Redesigning a nanobody against a YhgA-like transposase domain

The target today is a bacterial protein annotated as a putative transposase with a YhgA-like domain, and the chain we use may be just one domain of it. Transposases are enzymes that move segments of DNA. Here is the sequence.

Target: MNNNPKTHDALFKWLITSFTEEFFAHYFPEIEIGQYRFIDKEFISKYEALKESLKGDLFLVMEIEIDGQLRETVIQIEHQSQKEDMSKRVFKYACYAWLLKEKPVWSIVIYTDETVWRKQMPDSFWFGFDRVHKKQHYYFDVIKVKAEKKC

The binder is a nanobody, a single antibody domain that makes most of its contacts through three loops, CDR1, CDR2 and CDR3.

Starting binder: QVQLVESGGGLVQAGDSLRLSCAASGRTSSSSLVGWFRQALGKEREFVAVINIRGDSKYYTDSVKGRFTISRDNAKNTVYLQMNSLKPEDTAVYYCARPKGPLFFLFSFGEEDNYWGQGTQVTVSS

Backbone model:
Amino acid sequence: MNNNPKTHDALFKWLITSFTEEFFAHYFPEIEIGQYRFIDKEFISKYEALKESLKGDLFLVMEIEIDGQLRETVIQIEHQSQKEDMSKRVFKYACYAWLLKEKPVWSIVIYTDETVWRKQMPDSFWFGFDRVHKKQHYYFDVIKVKAEKKC
Amino acid sequence: QVQLVESGGGLVQAGDSLRLSCAASGRTSSSSLVGWFRQALGKEREFVAVINIRGDSKYYTDSVKGRFTISRDNAKNTVYLQMNSLKPEDTAVYYCARPKGPLFFLFSFGEEDNYWGQGTQVTVSS
Repeated sequence: MNNNPKTHDALFKWLITSFTEEFFAHYFPEIEIGQYRFIDKEFISKYEALKESLKGDLFLVMEIEIDGQLRETVIQIEHQSQKEDMSKRVFKYACYAWLLKEKPVWSIVIYTDETVWRKQMPDSFWFGFDRVHKKQHYYFDVIKVKAEKKC
Repeated sequence: QVQLVESGGGLVQAGDSLRLSCAASGRTSSSSLVGWFRQALGKEREFVAVINIRGDSKYYTDSVKGRFTISRDNAKNTVYLQMNSLKPEDTAVYYCARPKGPLFFLFSFGEEDNYWGQGTQVTVSS
């Protein structure tokens, strides 16, 4: 396979943008979705300094059904081809997304690495001090694409 | 189970054209993707092109854009890769692949996640 991470990110982005409904139907079948639009250009226009660091990221506004009503949610999708902790990066860009749209942010990290995970990759970012103030946690969804190896 | 057979490779000179074929047999899944990959001697397998089942969505790696065209003939259950303006850098074994499950398995590029053919050699001399 091509070892250039930029090439993997581009194929990933093409697959998600071309098959958005199929992606959500497969991984989140319990979620009813409505209309959506990708906002990557708007994001980059506002935060131009982040352009080079956002190569594997997708952002979209999507209607999801909550309590019988369709509500707009910002979706952040991150691709990672290696087994790396993405929690700080996810939190950072979720904050930028919130500042841009002031809508709830649903973050999803998709790992395409070939390794077998002995432990689940982190699904939250936290900061704070136990005895001084409460810890702050931002939770996100994690998807591992590759099937477990057979014995 | 799906079997994939590549054909159409050979030895050609720079600037020549070749058309590769990927014939599939067996039950095809509802996933919708067929991809072409290549592996040069001593290098890792790399993505070349992908097409969906309808033939209306295609994607190419940058180094082949404008020179290669992926297409399909659903009646023959065959996917083609038309390679024009071949360069010595295109020399490789060319493989077709089809994901076993969710359409995103092509990201993984692992043998266990995809059906792979045995490959066809393309050699481009200067």

Both chains are numbered sequentially from their first residue, so these are not standard antibody numbers. Every structure here is a computed model, and whether a mutation helps, hurts or does nothing was likewise judged by computation, never at the bench.

The site on the target is mostly helical. Its greasy part includes A10, L11, F12, W14, L15 and F23, with F19 in a neighbouring loop. Around that lie charged residues: K6 and E22 on helices, E114, K146 and K149 in loops. The flexible start of the chain, M1 and N2, is also close. In the starting model, the binder's L33 and Y59 cover W14, while a run of CDR3 phenylalanines covers much of the rest.

We begin with N52D/S108V. In the parent sequence, N52 in CDR2 rests against target F19, and S108 in CDR3 lies against target K146. By the score, this mutant is superior, and it becomes the new parent sequence. The pose shifts a little; D52 still touches F19, while V108 now sits against L11. A likely contribution is that valine, being greasy, suits a leucine neighbour better than serine does, though the two mutations are not separated.

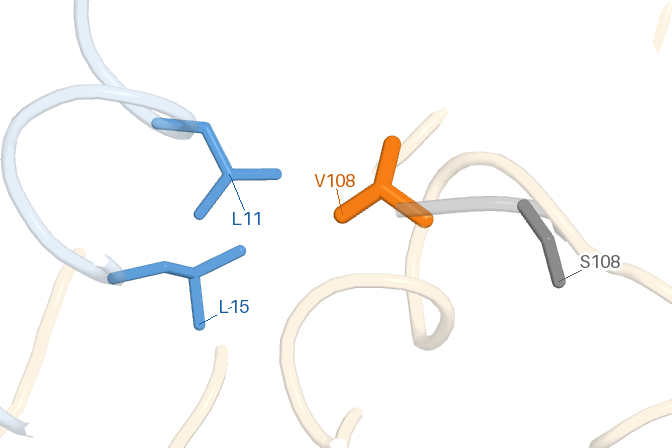
Close-up of S108V, with the old side chain in gray, the new one in orange, and target residues L11 and L15 in blue. Dashes in these pictures mark polar contacts in a single prediction; some don't hold up in repeat predictions, and the text doesn't count them.

Next comes K58T/F107H/G110Y. K58 in CDR2 only grazes target W14, F107 in CDR3 has no lasting contact, and G110, also in CDR3, just brushes K146. The mutant is far superior by the score and is carried forward. The pose moves again. T58 forms a hydrogen bond to W14 through its own backbone, H107 lies against V145, and Y110 covers E114, V145 and K146 while its side chain hydrogen-bonds to the backbone of T112. Perhaps the large aromatic ring at 110 matters most, since glycine has no side chain to offer, but the three mutations arrive together.

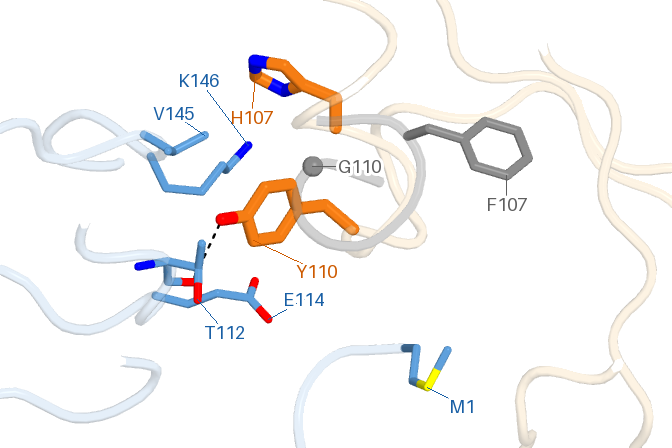
Close-up of G110Y and F107H, with target residues M1, T112, E114, V145 and K146.

Now S57G/T58I/L106T. S57 hydrogen-bonds to target W14, T58 reaches the same residue through its backbone, and L106 in CDR3 nestles among F12, F23, Y27 and V145. This one is inferior by the score, so the parent sequence stands. G57 and I58 have only marginal contact with W14, and T106 keeps V145 alone. Threonine is smaller and more polar than leucine, which probably suits this greasy patch less well.

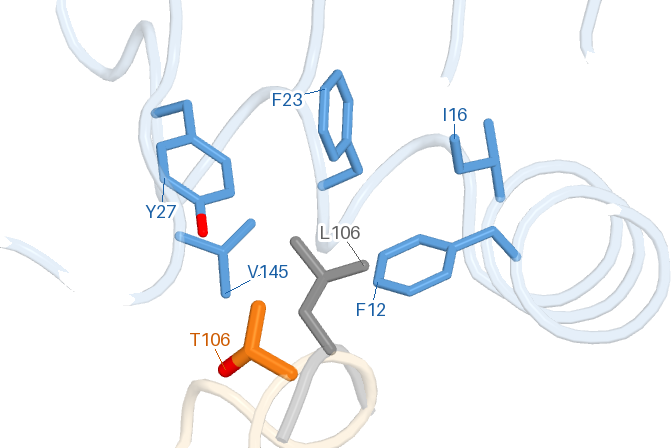
Close-up of L106T, with target residues F12, I16, F23, Y27 and V145.

The next mutant is G55K/Y59F/N114Q. G55 in CDR2 and N114 in CDR3 have no steady partner on the target, while Y59 covers A10, L11 and W14. The score puts the mutant ahead: it is superior, and all three mutations join the parent sequence. K55 now hydrogen-bonds through its side chain to the backbone of target S18, F59 keeps all three of Y59's contacts, and Q114 comes only marginally near M1. The new lysine bond is a plausible source of the gain, since glycine could not make it.

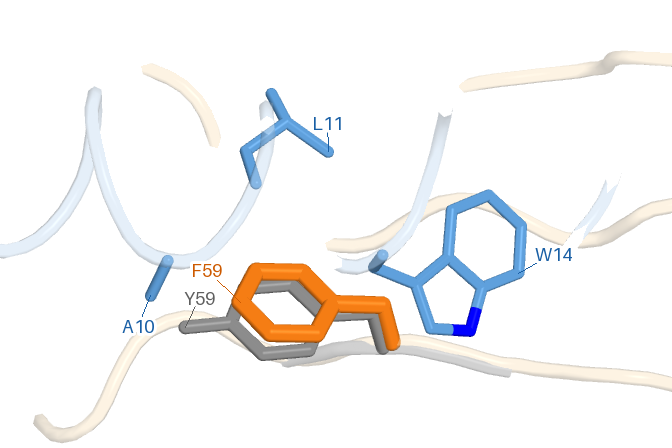
Close-up of Y59F, with target residues A10, L11 and W14.

Consider R54N/L106R/Y110F. R54 in CDR2 has no steady contact, L106 now sits against F12 and V145, and Y110 covers T112, E114, V145 and K146 with its hydrogen bond to T112's backbone. Inferior by the score, this mutant is set aside. N54 still touches nothing, and F110 keeps the packing but loses the hydrogen bond. R106 gains hydrogen bonds to the backbone of V145, K146 and E148, yet it also brings a positive charge close to K146 and K150. That repulsion may outweigh the new bonds.

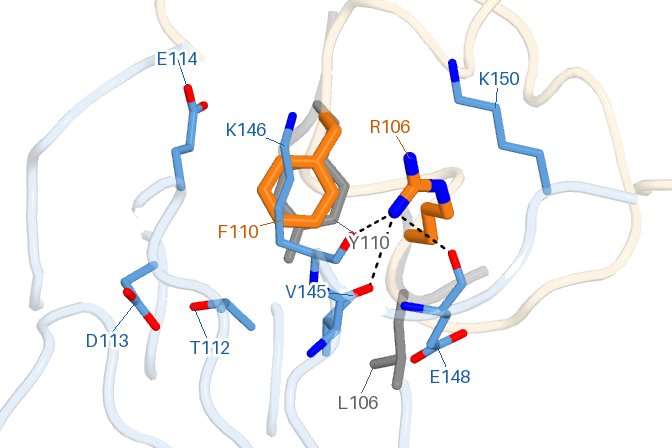
Close-up of Y110F and L106R, with target residues T112, D113, E114, V145, K146, E148 and K150.

Then D52N/F59Y/D113F. D52 lightly touches W14 and F19, F59 covers A10, L11 and W14, and the binder's D113 in CDR3 forms a salt bridge with target K146. By the score the mutant is far inferior, and the parent sequence is kept. N52 actually gains contacts, including hydrogen bonds to S18, and Y59 covers the same three residues as before. F113, however, finds no steady partner, and the pose shifts. Losing an acid opposite a lysine is a reasonable suspect, though not an isolated one.

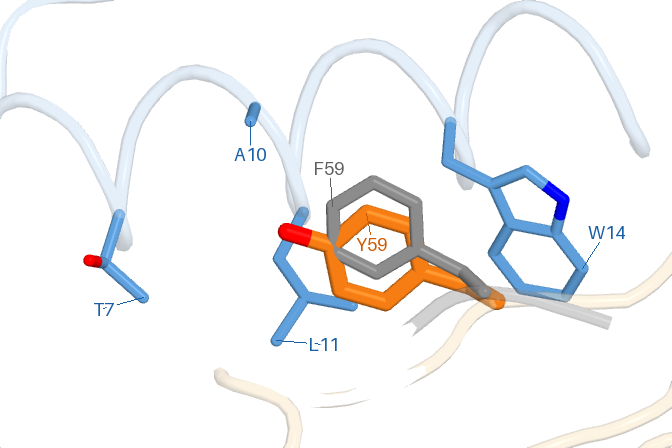
Close-up of F59Y, with target residues T7, A10, L11 and W14.

What about T58S/L103G? T58 holds its backbone hydrogen bond to W14, and L103 in CDR3 leans on target H26. The answer is a tie: the mutant is equivalent by the score, and the parent sequence is retained. S58 has only a faint contact with W14, and G103 has none at all. These two contacts probably contribute little in the model.

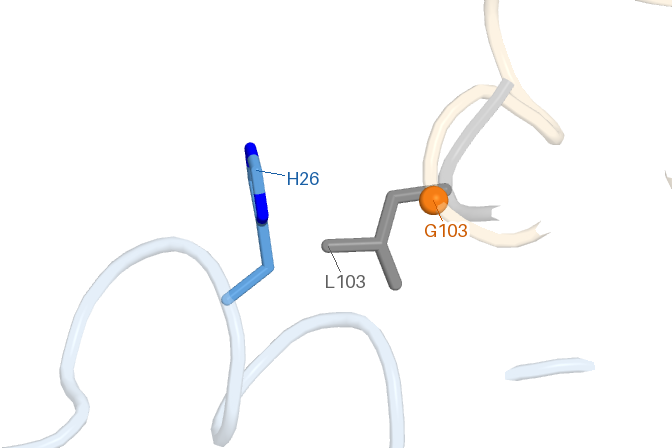
Close-up of L103G, with target residue H26.

The following mutant is F59L/E111Q/D113F. F59 covers A10, L11 and W14; E111 in CDR3 lies against target M1 and hydrogen-bonds to its backbone; D113 pairs with K146. It is far inferior by the score, and nothing is carried forward. L59 still reaches all three of its residues, but Q111 and F113 lose their contacts and the pose shifts. As in the earlier mutant with D113F, the missing charge pairing with K146 may explain part of the drop.

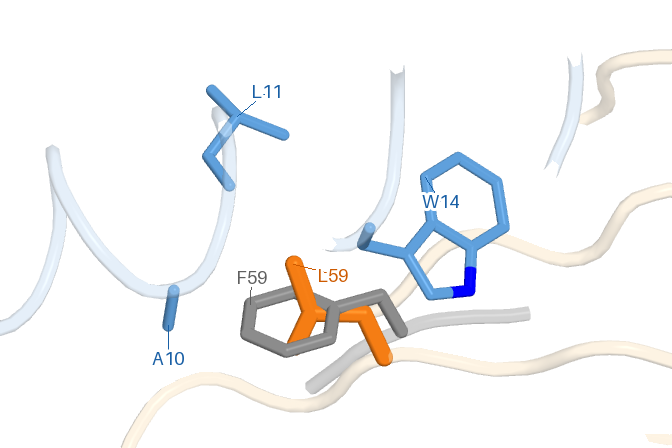
Close-up of F59L, with target residues A10, L11 and W14.

Here we have F59Y/F105L/H107R. F59 has its usual three partners, F105 in CDR3 packs against F19, E22 and F23, and H107 has no steady contact in the present parent sequence. That parent survives, because the mutant is inferior by the score. Y59 matches F59's contacts. R107 picks up V145 and K146, with hydrogen bonds to their backbone, but its charge is like that of K146. L105 keeps only F19, and a smaller, non-aromatic side chain probably covers this patch less fully.

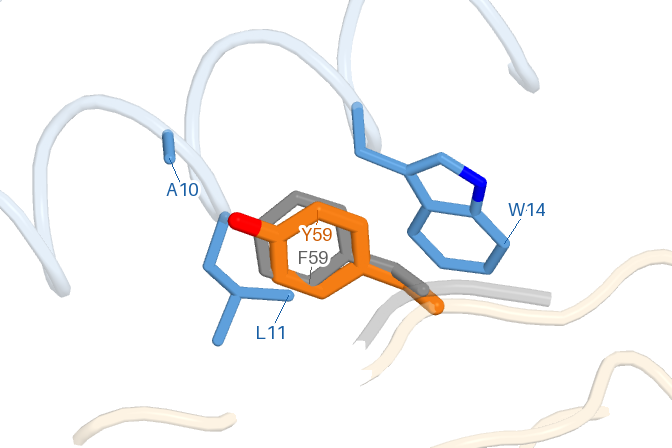
Close-up of F59Y, with target residues A10, L11 and W14.

Take L106K/E111G. L106 packs against F12 and V145, while E111 holds M1 by packing and by a hydrogen bond to its backbone. Again the result is inferior by the score, and the parent sequence is unchanged. K106 keeps V145 but gives up F12, and G111 touches nothing. A charged lysine is likely a poor replacement for leucine beside a phenylalanine, although the loss at 111 could matter too.

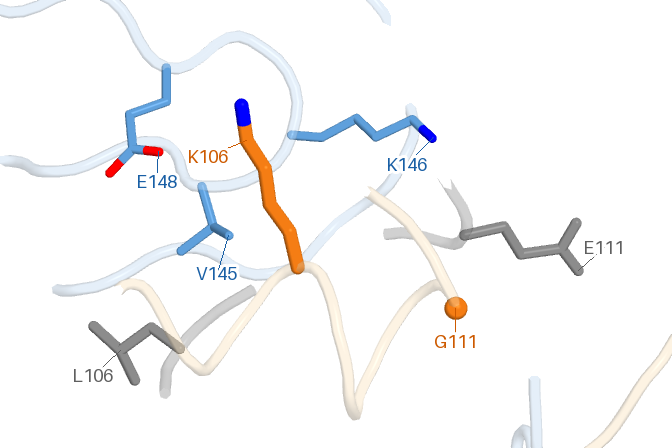
Close-up of L106K and E111G, with the old binder laid onto the new pose and target residues V145, K146 and E148.

Back to the first two loops with L33S/K55H. L33 in CDR1 covers W14 and F19, and K55 hydrogen-bonds to the backbone of S18. The drop is large: the mutant is far inferior by the score, and the parent sequence stays. H55 does find new partners, packing on F19 and hydrogen-bonding to E22. S33 barely reaches F19 and leaves W14. A small polar serine probably cannot replace leucine between two aromatic residues.

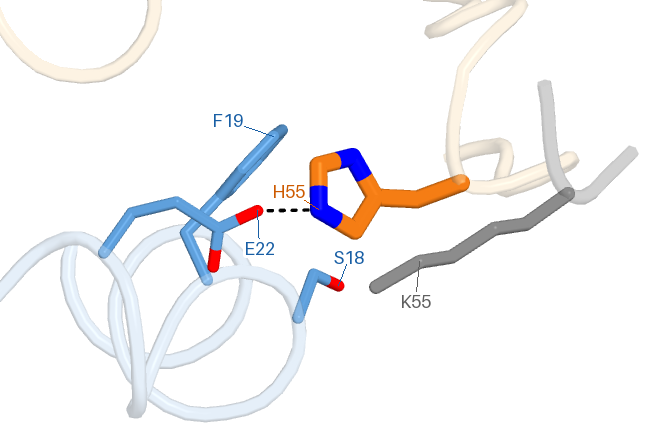
Close-up of K55H, with target residues S18, F19 and E22.

Now T58M/F59Q/L103F. T58 bonds to W14 through its backbone, F59 covers A10, L11 and W14, and L103 rests on H26. By the score this mutant is inferior, and we return to the parent sequence. M58 preserves the backbone bond and F103 still meets H26, but Q59 keeps only W14. Glutamine is polar, so it is likely a weak match for this greasy surface.

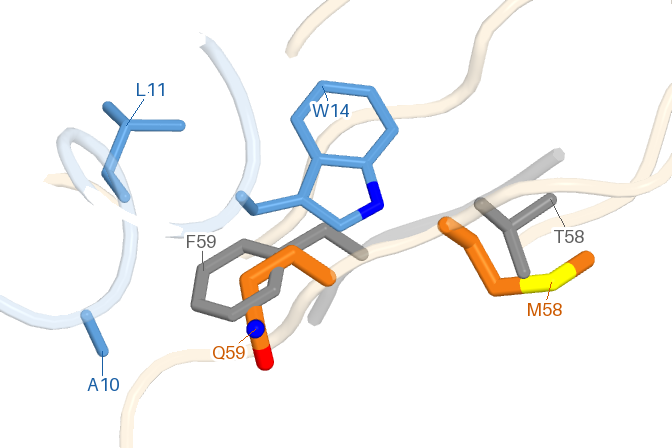
Close-up of F59Q and T58M, with target residues A10, L11 and W14.

Y110F/E112A tests the far end of CDR3. Y110 covers T112, E114, V145 and K146 and hydrogen-bonds to T112's backbone. E112 forms salt bridges with K146 and K149 but also sits near E114, a like charge. Neither gain nor loss appears: the mutant is on a par with its parent sequence by the score, and that parent is kept. F110 retains all the packing without the hydrogen bond, and A112 contacts nothing. At 112, attraction to the lysines and repulsion from E114 may roughly cancel.

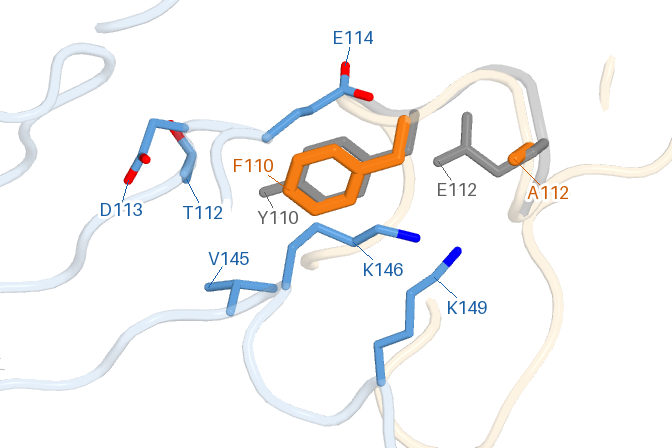
Close-up of Y110F and E112A, with target residues T112, D113, E114, V145, K146 and K149.

With L33T/F105L, two greasy contacts change at once: L33 on W14 and F19, and F105 on F19, E22 and F23. The mutant is inferior by the score, leaving the parent sequence in place. T33 keeps F19 but loses W14, and L105 has no steady contact. The likely reason is reduced greasy cover, with the share of each mutation unknown.

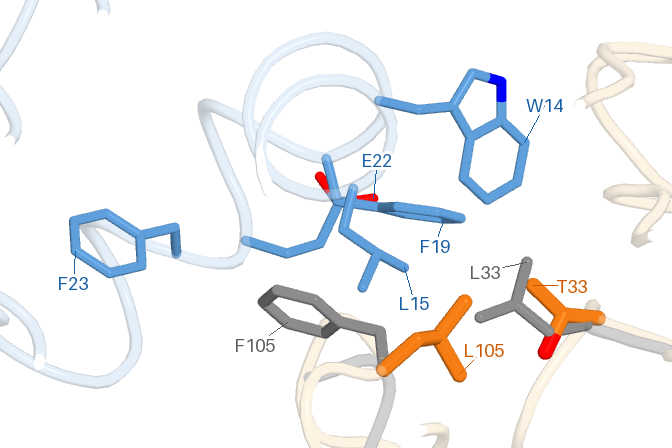
Close-up of F105L and L33T, with target residues W14, L15, F19, E22 and F23.

Then S32L/F109I. S32 in CDR1 scarcely meets F19, whereas F109 in CDR3 packs against H8, L11, F12, L15 and T112. This mutant, too, is inferior by the score and is not adopted. L32 gains nothing steady, and I109 touches only M1 and L11. Isoleucine is smaller and lacks the aromatic ring, so it probably fills this space less well.

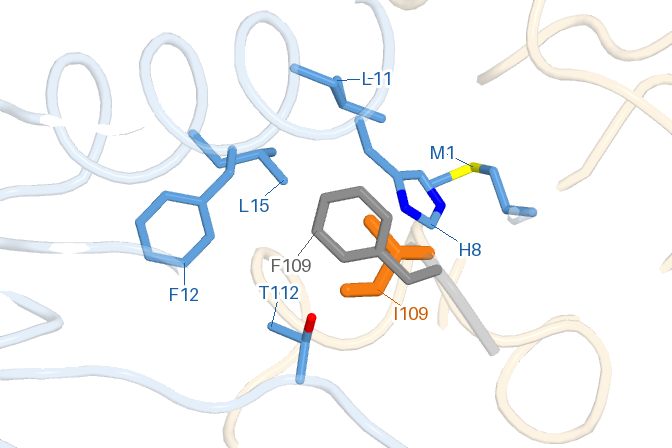
Close-up of F109I, with target residues M1, H8, L11, F12, L15 and T112.

That was the last mutant. The best design is therefore the parent sequence set by G55K/Y59F/N114Q, which also carries N52D/S108V and K58T/F107H/G110Y. It is far superior to the starting binder by the score, and its predicted interface is confident.

Best design: QVQLVESGGGLVQAGDSLRLSCAASGRTSSSSLVGWFRQALGKEREFVAVIDIRKDSTFYTDSVKGRFTISRDNAKNTVYLQMNSLKPEDTAVYYCARPKGPLFFLHVFYEEDQYWGQGTQVTVSS

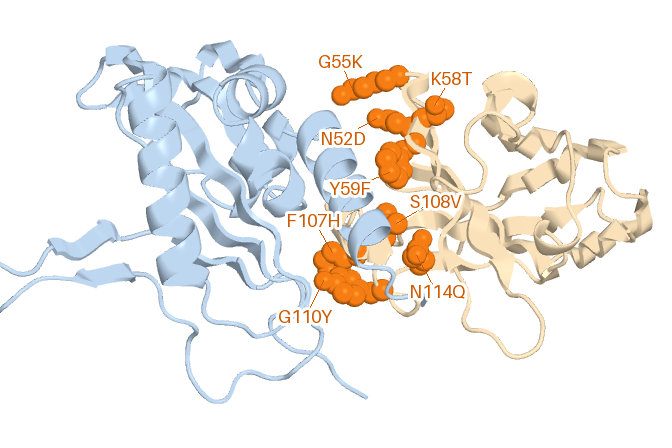
The whole final complex, with the target in pale blue, the binder in pale orange, and the side chains that differ from the start as orange spheres.

So what does this target want from a binder? The predictions favor a greasy core with charges placed at its edge. Position 33 wants leucine against W14 and F19; serine and threonine both appear in inferior mutants. Position 59 wants a large aromatic over A10, L11 and W14. Phenylalanine and tyrosine make the same contacts there, and their difference is never isolated. In CDR3, phenylalanine is favored at 105 and 109, and leucine at 106, where threonine, arginine and lysine all come with a loss. Position 110 wants a broad aromatic ring, and the tyrosine's hydroxyl looks dispensable.

At the edge, the predictions favor an acid at 113, facing K146: both mutants with phenylalanine there are far inferior, though each carries other mutations. Glutamate at 111, holding M1, is probably worth keeping, with the same caution. Lysine at 55 reaches S18 and arrived with a gain. Positions 103 and 112 look more forgiving, as does 58 when threonine becomes serine.

What to avoid, then, is trading the greasy contacts for small or polar side chains, and adding positive charge near K146 and K150. New hydrogen bonds do not guarantee a better score: R106, N52 and H55 all gain them in mutants that lose.